Editing a helical minibinder against an Hsp20 family protein

The target was an Hsp20/alpha crystallin family protein from a Planctomycetaceae bacterium, and the sequence used may represent only one domain.

Target sequence: MACTIWEDEDKFTIELDLPGVAESDVNVTVHNGMLYVQGERKAEEGRNYLYNTRRFGRFEHVVTLPAAAISEDVRAKLANGVLRIELNKSPEAKPKKIAVQSG

Starting binder, 87 residues: SNYSNFEALSEGEIERRLAEARAILAEAERLAGRSRQVRMLAEMLRRAIDLFLANRDSEDARIYLLGLGLTEEGAREARREIRRARQ

The predicted pose of the binder on its target:
Amino acid sequence: MACTIWEDEDKFTIELDLPGVAESDVNVTVHNGMLYVQGERKAEEGRNYLYNTRRFGRFEHVVTLPAAAISEDVRAKLANGVLRIELNKSPEAKPKKIAVQSG
Amino acid sequence: SNYSNFEALSEGEIERRLAEARAILAEAERLAGRSRQVRMLAEMLRRAIDLFLANRDSEDARIYLLGLGLTEEGAREARREIRRARQ
């Protein structure tokens, strides 16, 4: 899964390429300095795939955050096949579940 | 278990992944001064290794193993970035 991370003055931003995944089929959790992304990419019923290299099915991905990126203010949005996660810089990190929003 | 396609990782495969993670980290740390991207890779991978070692016997050990990020694809990507920093 392609990933980019960048830093602004007040936050880190992570973008994950997640084409073909509905917002309702992805879940994002922050736990012990790790970003855990899991869900399912569903094949369409009734479609006759003649050639396919897309990985359908359940997926899991973990991004281990740099210490400076650990944050209690975490937002996630899925739009145009890209999951964007924003983490305001914070010295404290605690496990929490992040609601995934449609953009 | 009679499951022929069970995906549980053997202890041998876990050690192989950990050894590969350590090797990539060592190279990334040597080149961290040449590339911000390689420095960040080194920082993230070092944290991933430390977290896994501290939690490998926990009920969450699988998540920490995933945190190493070393599927075949992830390892190739990491080595490519390190190689770019040498140039």

The site spanned target strand residues, including His31, Met34, Tyr36, Glu60, His61, Val62 and Thr64, and loop residues Asn32, Gly33 and Leu65 to Ala67. The binder faced it with its second and third helices. All structures and binding effects here were computed, not measured, and could be mistaken.

Each design was made from, and compared with, the best one so far, called the reference. Edits always refer to binder residues.

Design 1. The first edit was tyrosine 64 to phenylalanine, in the third helix. The tyrosine had hydrogen-bonded to target Asn32 and rested against Met34. The mutant was predicted to bind far less avidly than the reference, and no reliable complex emerged. Phenylalanine lacks only the hydroxyl, so that group probably helped anchor the starting binder.

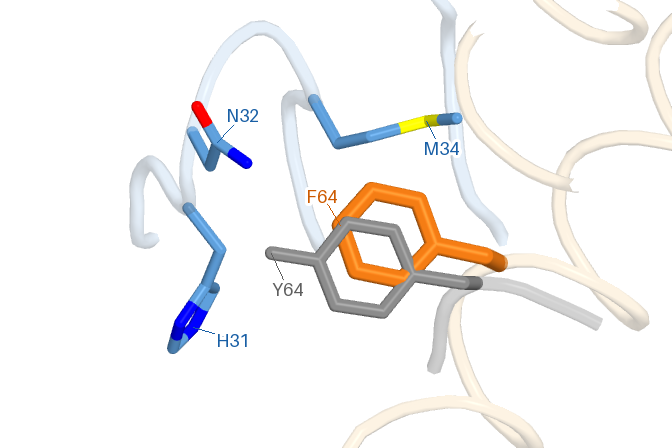
Tyrosine 64 to phenylalanine near target His31, Asn32 and Met34, with the old side chain gray, the new one orange and target residues blue, as in all close-ups. Throughout, dashed lines are the polar contacts of just the one model drawn; the description keeps to bonds found in a majority of the models.

Design 2. Glutamate 59 to proline, in a loop, was paired with leucine 70 to tyrosine, in the third helix. Neither original residue had touched the target consistently. The model estimated that the pair left binding about the same, and it was not kept. Tyr70 hydrogen-bonded to the backbone of target Glu60 and lay against His61 and Val62, while Pro59 made no lasting contact. Binder Arg36 came near both an opposite charge, target Glu7, and a like one, Lys89. Binder Met40 reached target Phe12, but binder Leu51 left Met34. Gains and losses may have cancelled.

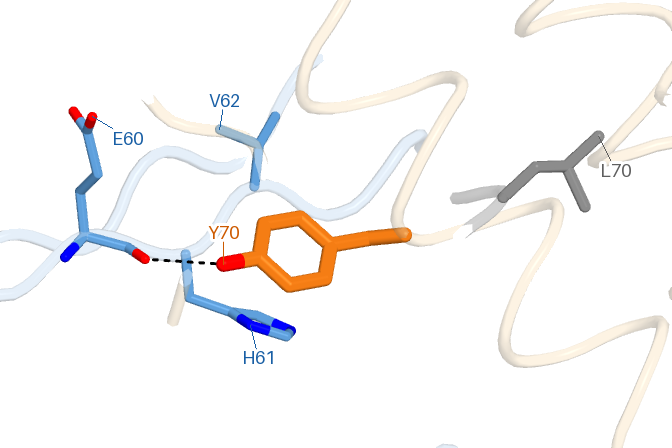
Leucine 70 to tyrosine beside target Glu60, His61 and Val62, with the old binder superposed on the new pose.

Design 3. The next edit was leucine 51 to phenylalanine, in the second helix, where the leucine had leaned on target Met34. With it applied, the hold on the target was expected to weaken sharply. The model could not settle on a binding position. Both side chains are hydrophobic, so the ring's size or shape was the likely problem.

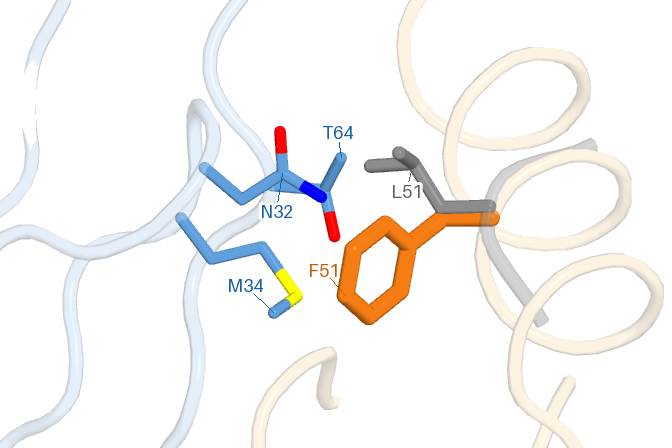
Leucine 51 to phenylalanine near target Asn32, Met34 and Thr64, with the variant superposed on the earlier pose.

Design 4. Glycine 67 to tryptophan came with glutamate 73 to aspartate, both in the third helix. The glycine backbone had hydrogen-bonded to target Thr64, and the glutamate had formed a salt bridge with target Arg55. By the model's reckoning, this variant was a much weaker binder than the reference. It had no dependable pose. Tryptophan may have been too large where the helix ran close to the target, or aspartate too short for the salt bridge.

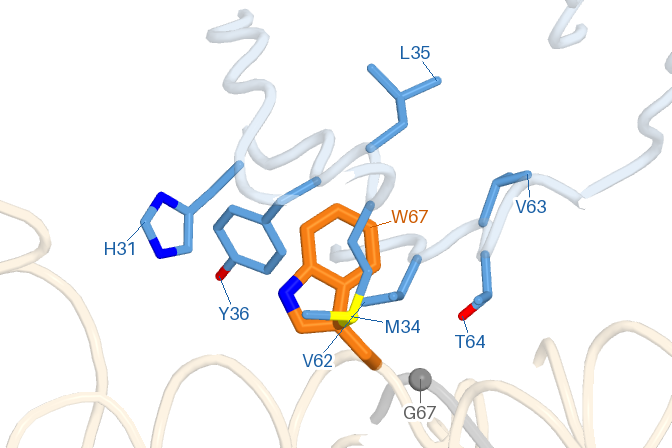
Glycine 67 to tryptophan among target His31, Met34, Tyr36, Val62 and Thr64.

Design 5. The edits were arginine 47 to valine, in the second helix, and leucine 66 to glutamine, in the third. The arginine had hydrogen-bonded to the backbone of target Leu65 and lain along Pro66 and Ala67, while the leucine had covered target Glu60 and Val62. The predicted hold was far looser, and the binder's placement became uncertain. Valine has no hydrogen-bonding side chain and glutamine is a polar substitute for a greasy one, so either could have been responsible.

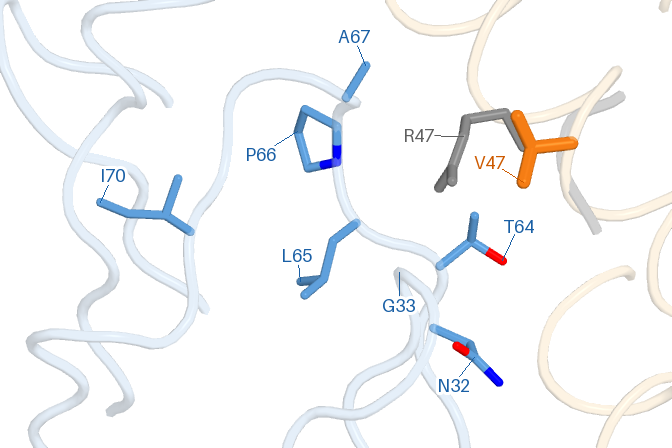
Arginine 47 to valine near target Thr64, Leu65, Pro66 and Ala67.

Design 6. Methionine 44 to lysine joined arginine 47 to glutamine on the second helix. The methionine had touched target Ile5 and Pro66, next to the arginine's contacts with Leu65 to Ala67. The mutant was expected to bind much less avidly than the reference, and gave no trustworthy complex. Lysine brought a charge to a nonpolar patch, and glutamine may have fallen short of the target backbone. Their effects could not be separated.

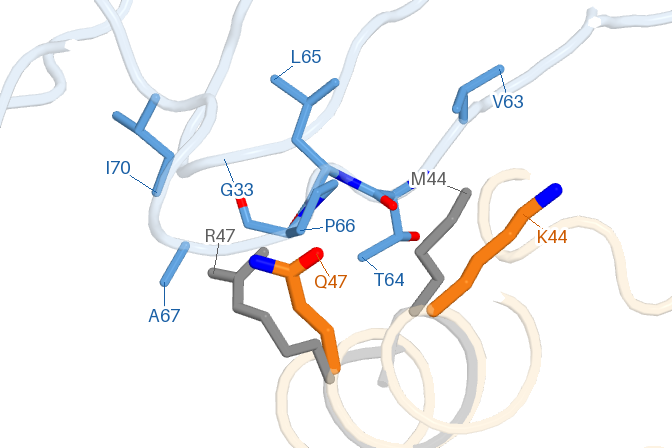
Methionine 44 to lysine and arginine 47 to glutamine near target Thr64 to Ala67, with the variant superposed on the earlier pose.

Design 7. A single edit, methionine 44 to isoleucine, replaced the side chain lying against target Ile5 and Pro66. The model estimated that it diminished binding. Isoleucine kept Pro66 and touched Thr64 instead of Ile5, and binder Leu51 slipped off target Met34. Being shorter and branched near the backbone, isoleucine probably fitted less well than flexible methionine.

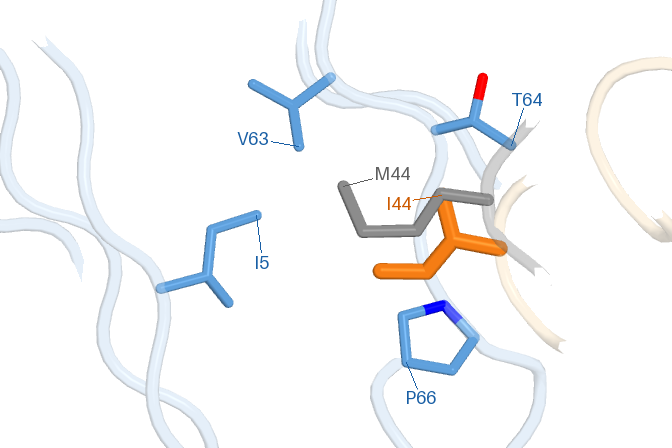
Methionine 44 to isoleucine near target Ile5, Val63, Thr64 and Pro66.

Design 8. Tyrosine 64 to arginine was combined with leucine 66 to alanine. The tyrosine had engaged target Asn32 and Met34, and the leucine target Glu60 and Val62. With both edits applied, the interaction was predicted to weaken greatly. No convincing pose was found. A charge beside Met34, a gap over Val62, or both might explain this.

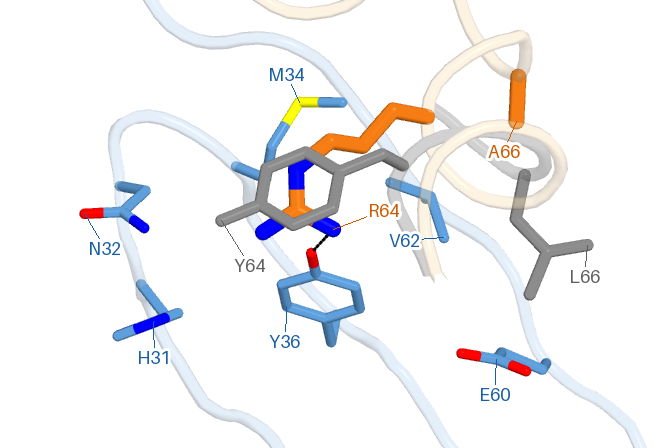
Tyrosine 64 to arginine and leucine 66 to alanine near target Asn32, Met34, Glu60 and Val62.

Design 9. Methionine 40 to tyrosine, in the second helix, came with alanine 85 to arginine, near the end of the third. The methionine had rested on target Pro66, and the alanine had no regular partner on the target. By the model's reckoning, the variant was a stronger binder, and it became the reference with both edits. Tyr40 stayed on Pro66, Arg85 made no sustained contact, and the binder shifted. Its Met44 moved from target Ile5 to Thr64, its Ala48 left Thr64, its Leu51 reached Gly33, and its Tyr64 now bonded to the backbone of Asn32. Aromatic rings often sit well against proline, which makes Tyr40 a plausible cause, but neither edit was tested alone.

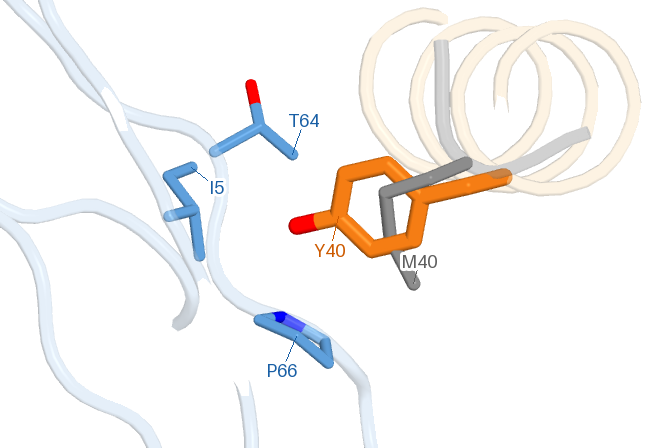
Methionine 40 to tyrosine near target Ile5, Thr64 and Pro66.

Design 10. The edits were tyrosine 3 to valine and phenylalanine 6 to tyrosine, in the opening loop, where neither residue had engaged the target. The modelled hold was neither appreciably tighter nor looser, and the reference stayed. The replacements also lay away from the target, which probably explains the result.

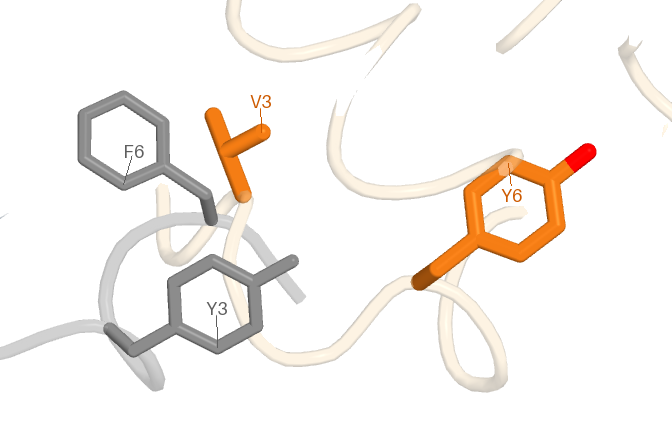
Tyrosine 3 to valine and phenylalanine 6 to tyrosine, with the old binder superposed on the new pose and no target residue near enough to draw.

Design 11. Leucine 70 to tyrosine was now made alone. In the current reference, the leucine touched target His61 and Val62. The mutant was predicted to bind more avidly and became the new reference. Tyr70 kept those contacts and hydrogen-bonded to the backbone of target Glu60, while binder Tyr64 gained a bond to the backbone of His31. The broad ring probably covered this strand better. The same edit had brought no net gain in design 2, perhaps because of the accompanying proline or the different pose.

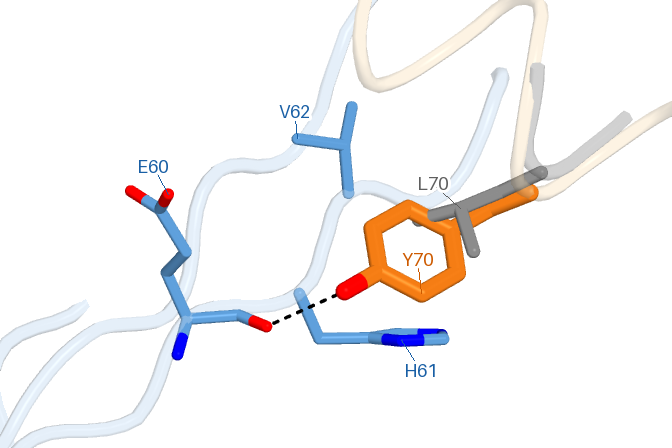
Leucine 70 to tyrosine beside target Glu60, His61 and Val62.

Design 12. Tyrosine 70 to phenylalanine removed the hydroxyl from the residue that bonded to target Glu60 and lay on His61 and Val62. The model estimated essentially no change in binding, so tyrosine was retained. Phenylalanine lost the hydrogen bond but still pressed against Glu60, His61 and Val62. The benefit at this position therefore seemed to come mainly from the ring.

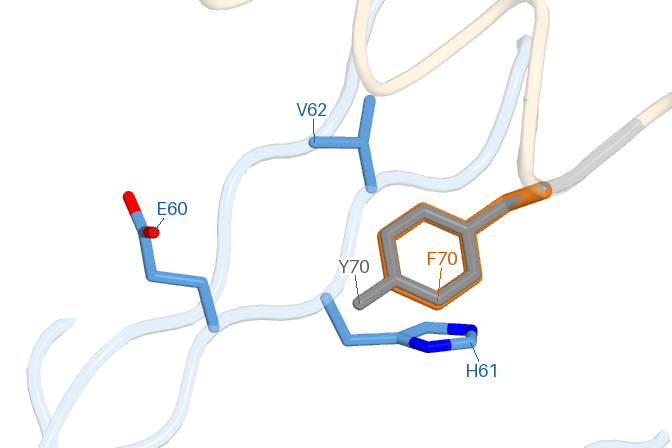
Tyrosine 70 to phenylalanine beside target Glu60, His61 and Val62.

Design 13. Alanine 54 to glutamate, in the second helix, accompanied glycine 74 to glutamate, in the third. Neither original had a persistent target contact. With these edits, binding was expected to remain about as it was, and they were not adopted. Glu54 found no steady partner and Glu74 only grazed target His61, so both charges probably remained in the solvent.

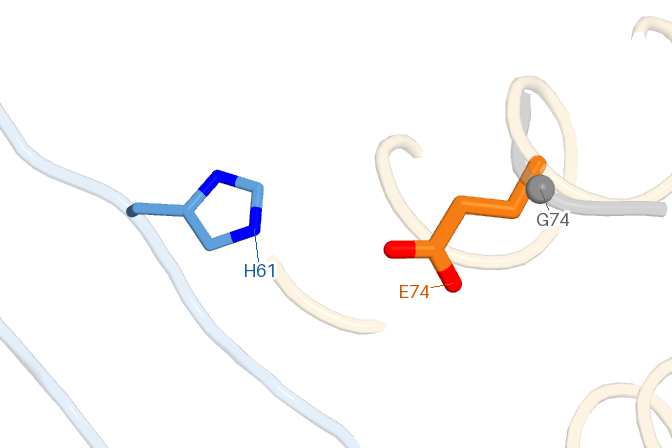
Glycine 74 to glutamate near target His61.

Design 14. Leucine 51 to alanine was paired with threonine 71 to serine, in the third helix. The leucine had covered target Gly33 and Met34, and the threonine had hydrogen-bonded to target Thr64. By the model's reckoning, this was a weaker binder than the reference. Serine kept the hydrogen bond, but alanine scarcely reached Met34. Binder Arg47 left target Thr64, binder Ile63 left Val62, and binder Tyr64 traded its His31 backbone bond for one to Asn32. Lost bulk at position 51 was the likelier cause, though serine may have contributed.

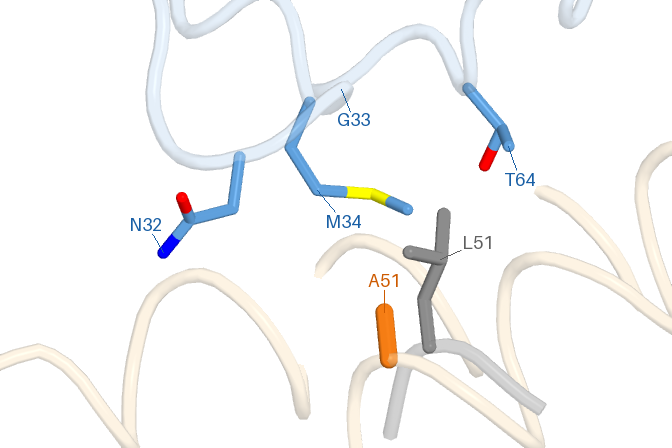
Leucine 51 to alanine near target Asn32, Gly33, Met34 and Thr64.

Design 15. The edits were aspartate 60 to glutamate, in the loop before the third helix, and tyrosine 64 to leucine. The aspartate had hydrogen-bonded to target His31. The tyrosine had bonded to the backbone of His31 and Asn32 and touched Met34. The computed hold was far looser, with no reliable placement on the target. Both edits altered polar contacts to the same stretch of the target, which may have been too much at once.

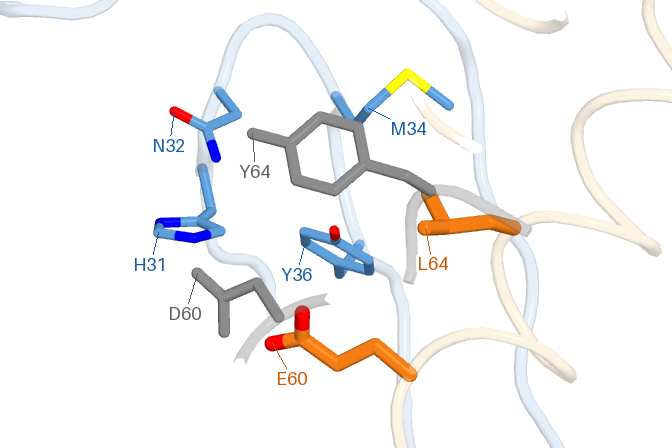
Aspartate 60 to glutamate and tyrosine 64 to leucine near target His31, Asn32, Met34 and Tyr36.

Design 16. Tyrosine 64 to leucine, affecting those same contacts, was next paired with arginine 46 to lysine, at a second-helix position with no regular target contact. The mutant was predicted to bind about as avidly as the reference, which was kept. Leu64 stayed against target Met34, although binder Leu51 lost it, and Lys46 remained unengaged. Binder Asp60 now hydrogen-bonded to target Asn32, and binder Asn55 touched it too. These contacts may have compensated for the missing hydroxyl. Tyr64 was thus replaceable here, suggesting that design 15 suffered from the glutamate, alone or in combination.

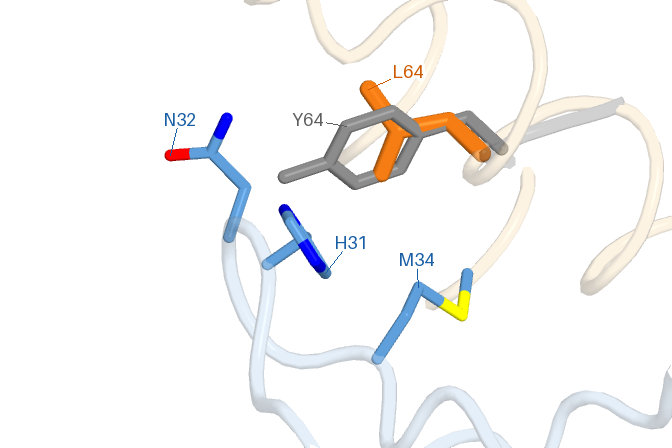
Tyrosine 64 to leucine near target His31, Asn32 and Met34.

Design 17. Methionine 44 to valine changed a residue that now lay on target Thr64 and Pro66. The model estimated that the edit reduced binding. Valine still touched both, and binder Ala48 gained contact with Thr64 as binder Arg47 lost it. The contacts alone explained little, but the result echoed isoleucine, again suggesting a poor fit for short, branched side chains.

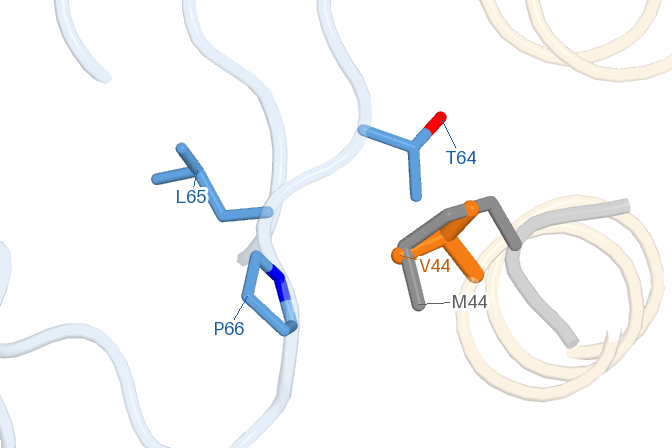
Methionine 44 to valine near target Thr64, Leu65 and Pro66.

Design 18. Arginine 46 to glutamate came with leucine 51 to phenylalanine. The arginine had no steady partner on the target, while the leucine had covered Gly33 and Met34. With both applied, the interaction was expected to weaken greatly. Glu46 stayed clear of the target. Phe51 touched Gly33, Met34 and Thr64, but binder Tyr40 lost target Pro66 and binder Arg47 lost Thr64. The ring may have levered the second helix away, consistent with design 3, although the charge reversal could also have mattered.

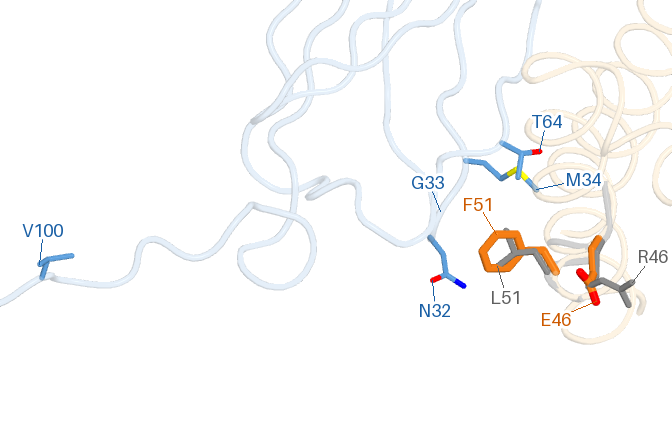
Arginine 46 to glutamate and leucine 51 to phenylalanine, with target Asn32, Gly33, Met34, Thr64 and Val100.

Design 19. Leucine 51 to glutamine was combined with tyrosine 70 to leucine. The leucine had sat on target Gly33 and Met34, and the tyrosine had engaged target Glu60, His61 and Val62. By the model's reckoning, the variant was a far weaker binder than the reference. Its position on the target was unresolved. Reversing the edit from design 11 probably cost something, and a polar amide against Met34 likely added to the loss.

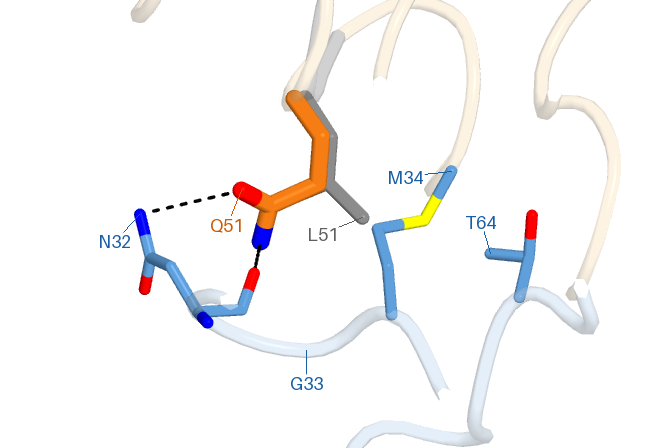
Leucine 51 to glutamine near target Asn32, Gly33, Met34 and Thr64.

The best overall was design 11, carrying methionine 40 to tyrosine, leucine 70 to tyrosine and alanine 85 to arginine. It was predicted to bind far better than the starting design, and its interface was modelled with confidence.

Final binder: SNYSNFEALSEGEIERRLAEARAILAEAERLAGRSRQVRYLAEMLRRAIDLFLANRDSEDARIYLLGLGYTEEGAREARREIRRRRQ

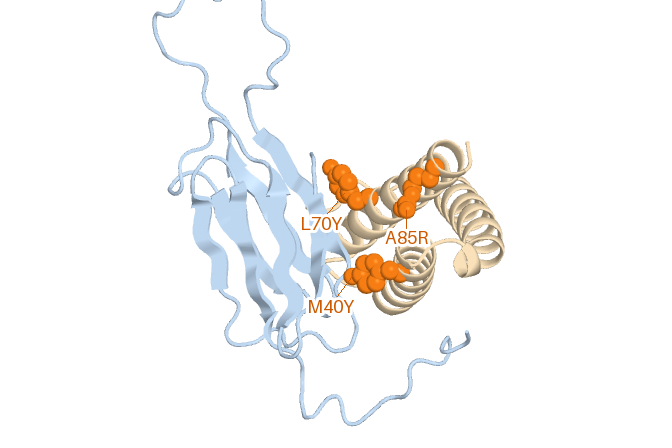
The final complex, with the target pale blue, the binder pale orange and side chains that differ from the start as orange spheres.

On the binder's second helix, the predictions favored flexible Met44 over target Thr64 and Pro66, and medium-sized, hydrophobic Leu51 over Gly33 and Met34. Tyr40 sat well on Pro66, and Arg47 reached the backbone of Leu65, though both were changed only alongside other residues.

On the third helix, they favored an aromatic ring at position 70 against target His61 and Val62, with the hydroxyl optional. Binder Tyr64 and nearby Asp60 were the safest partners for target His31 and Asn32, although leucine could serve at 64 with Asp60 intact. Binder Leu66 and Ile63 supplied hydrophobic cover around target Val62, while binder Arg62 paired with target Glu60 and binder Thr71 bonded to Thr64. Of these last four, Ile63 and Arg62 were never edited.

The predictions argued against isoleucine or valine at binder position 44, and phenylalanine at 51 or 64. Less directly, they disfavored a small or polar residue at 51 or 66, a shorter one at 47, and bulk at Gly67. Overall, they favored closely fitted nonpolar side chains on this target, supported by hydrogen bonds to its exposed backbone.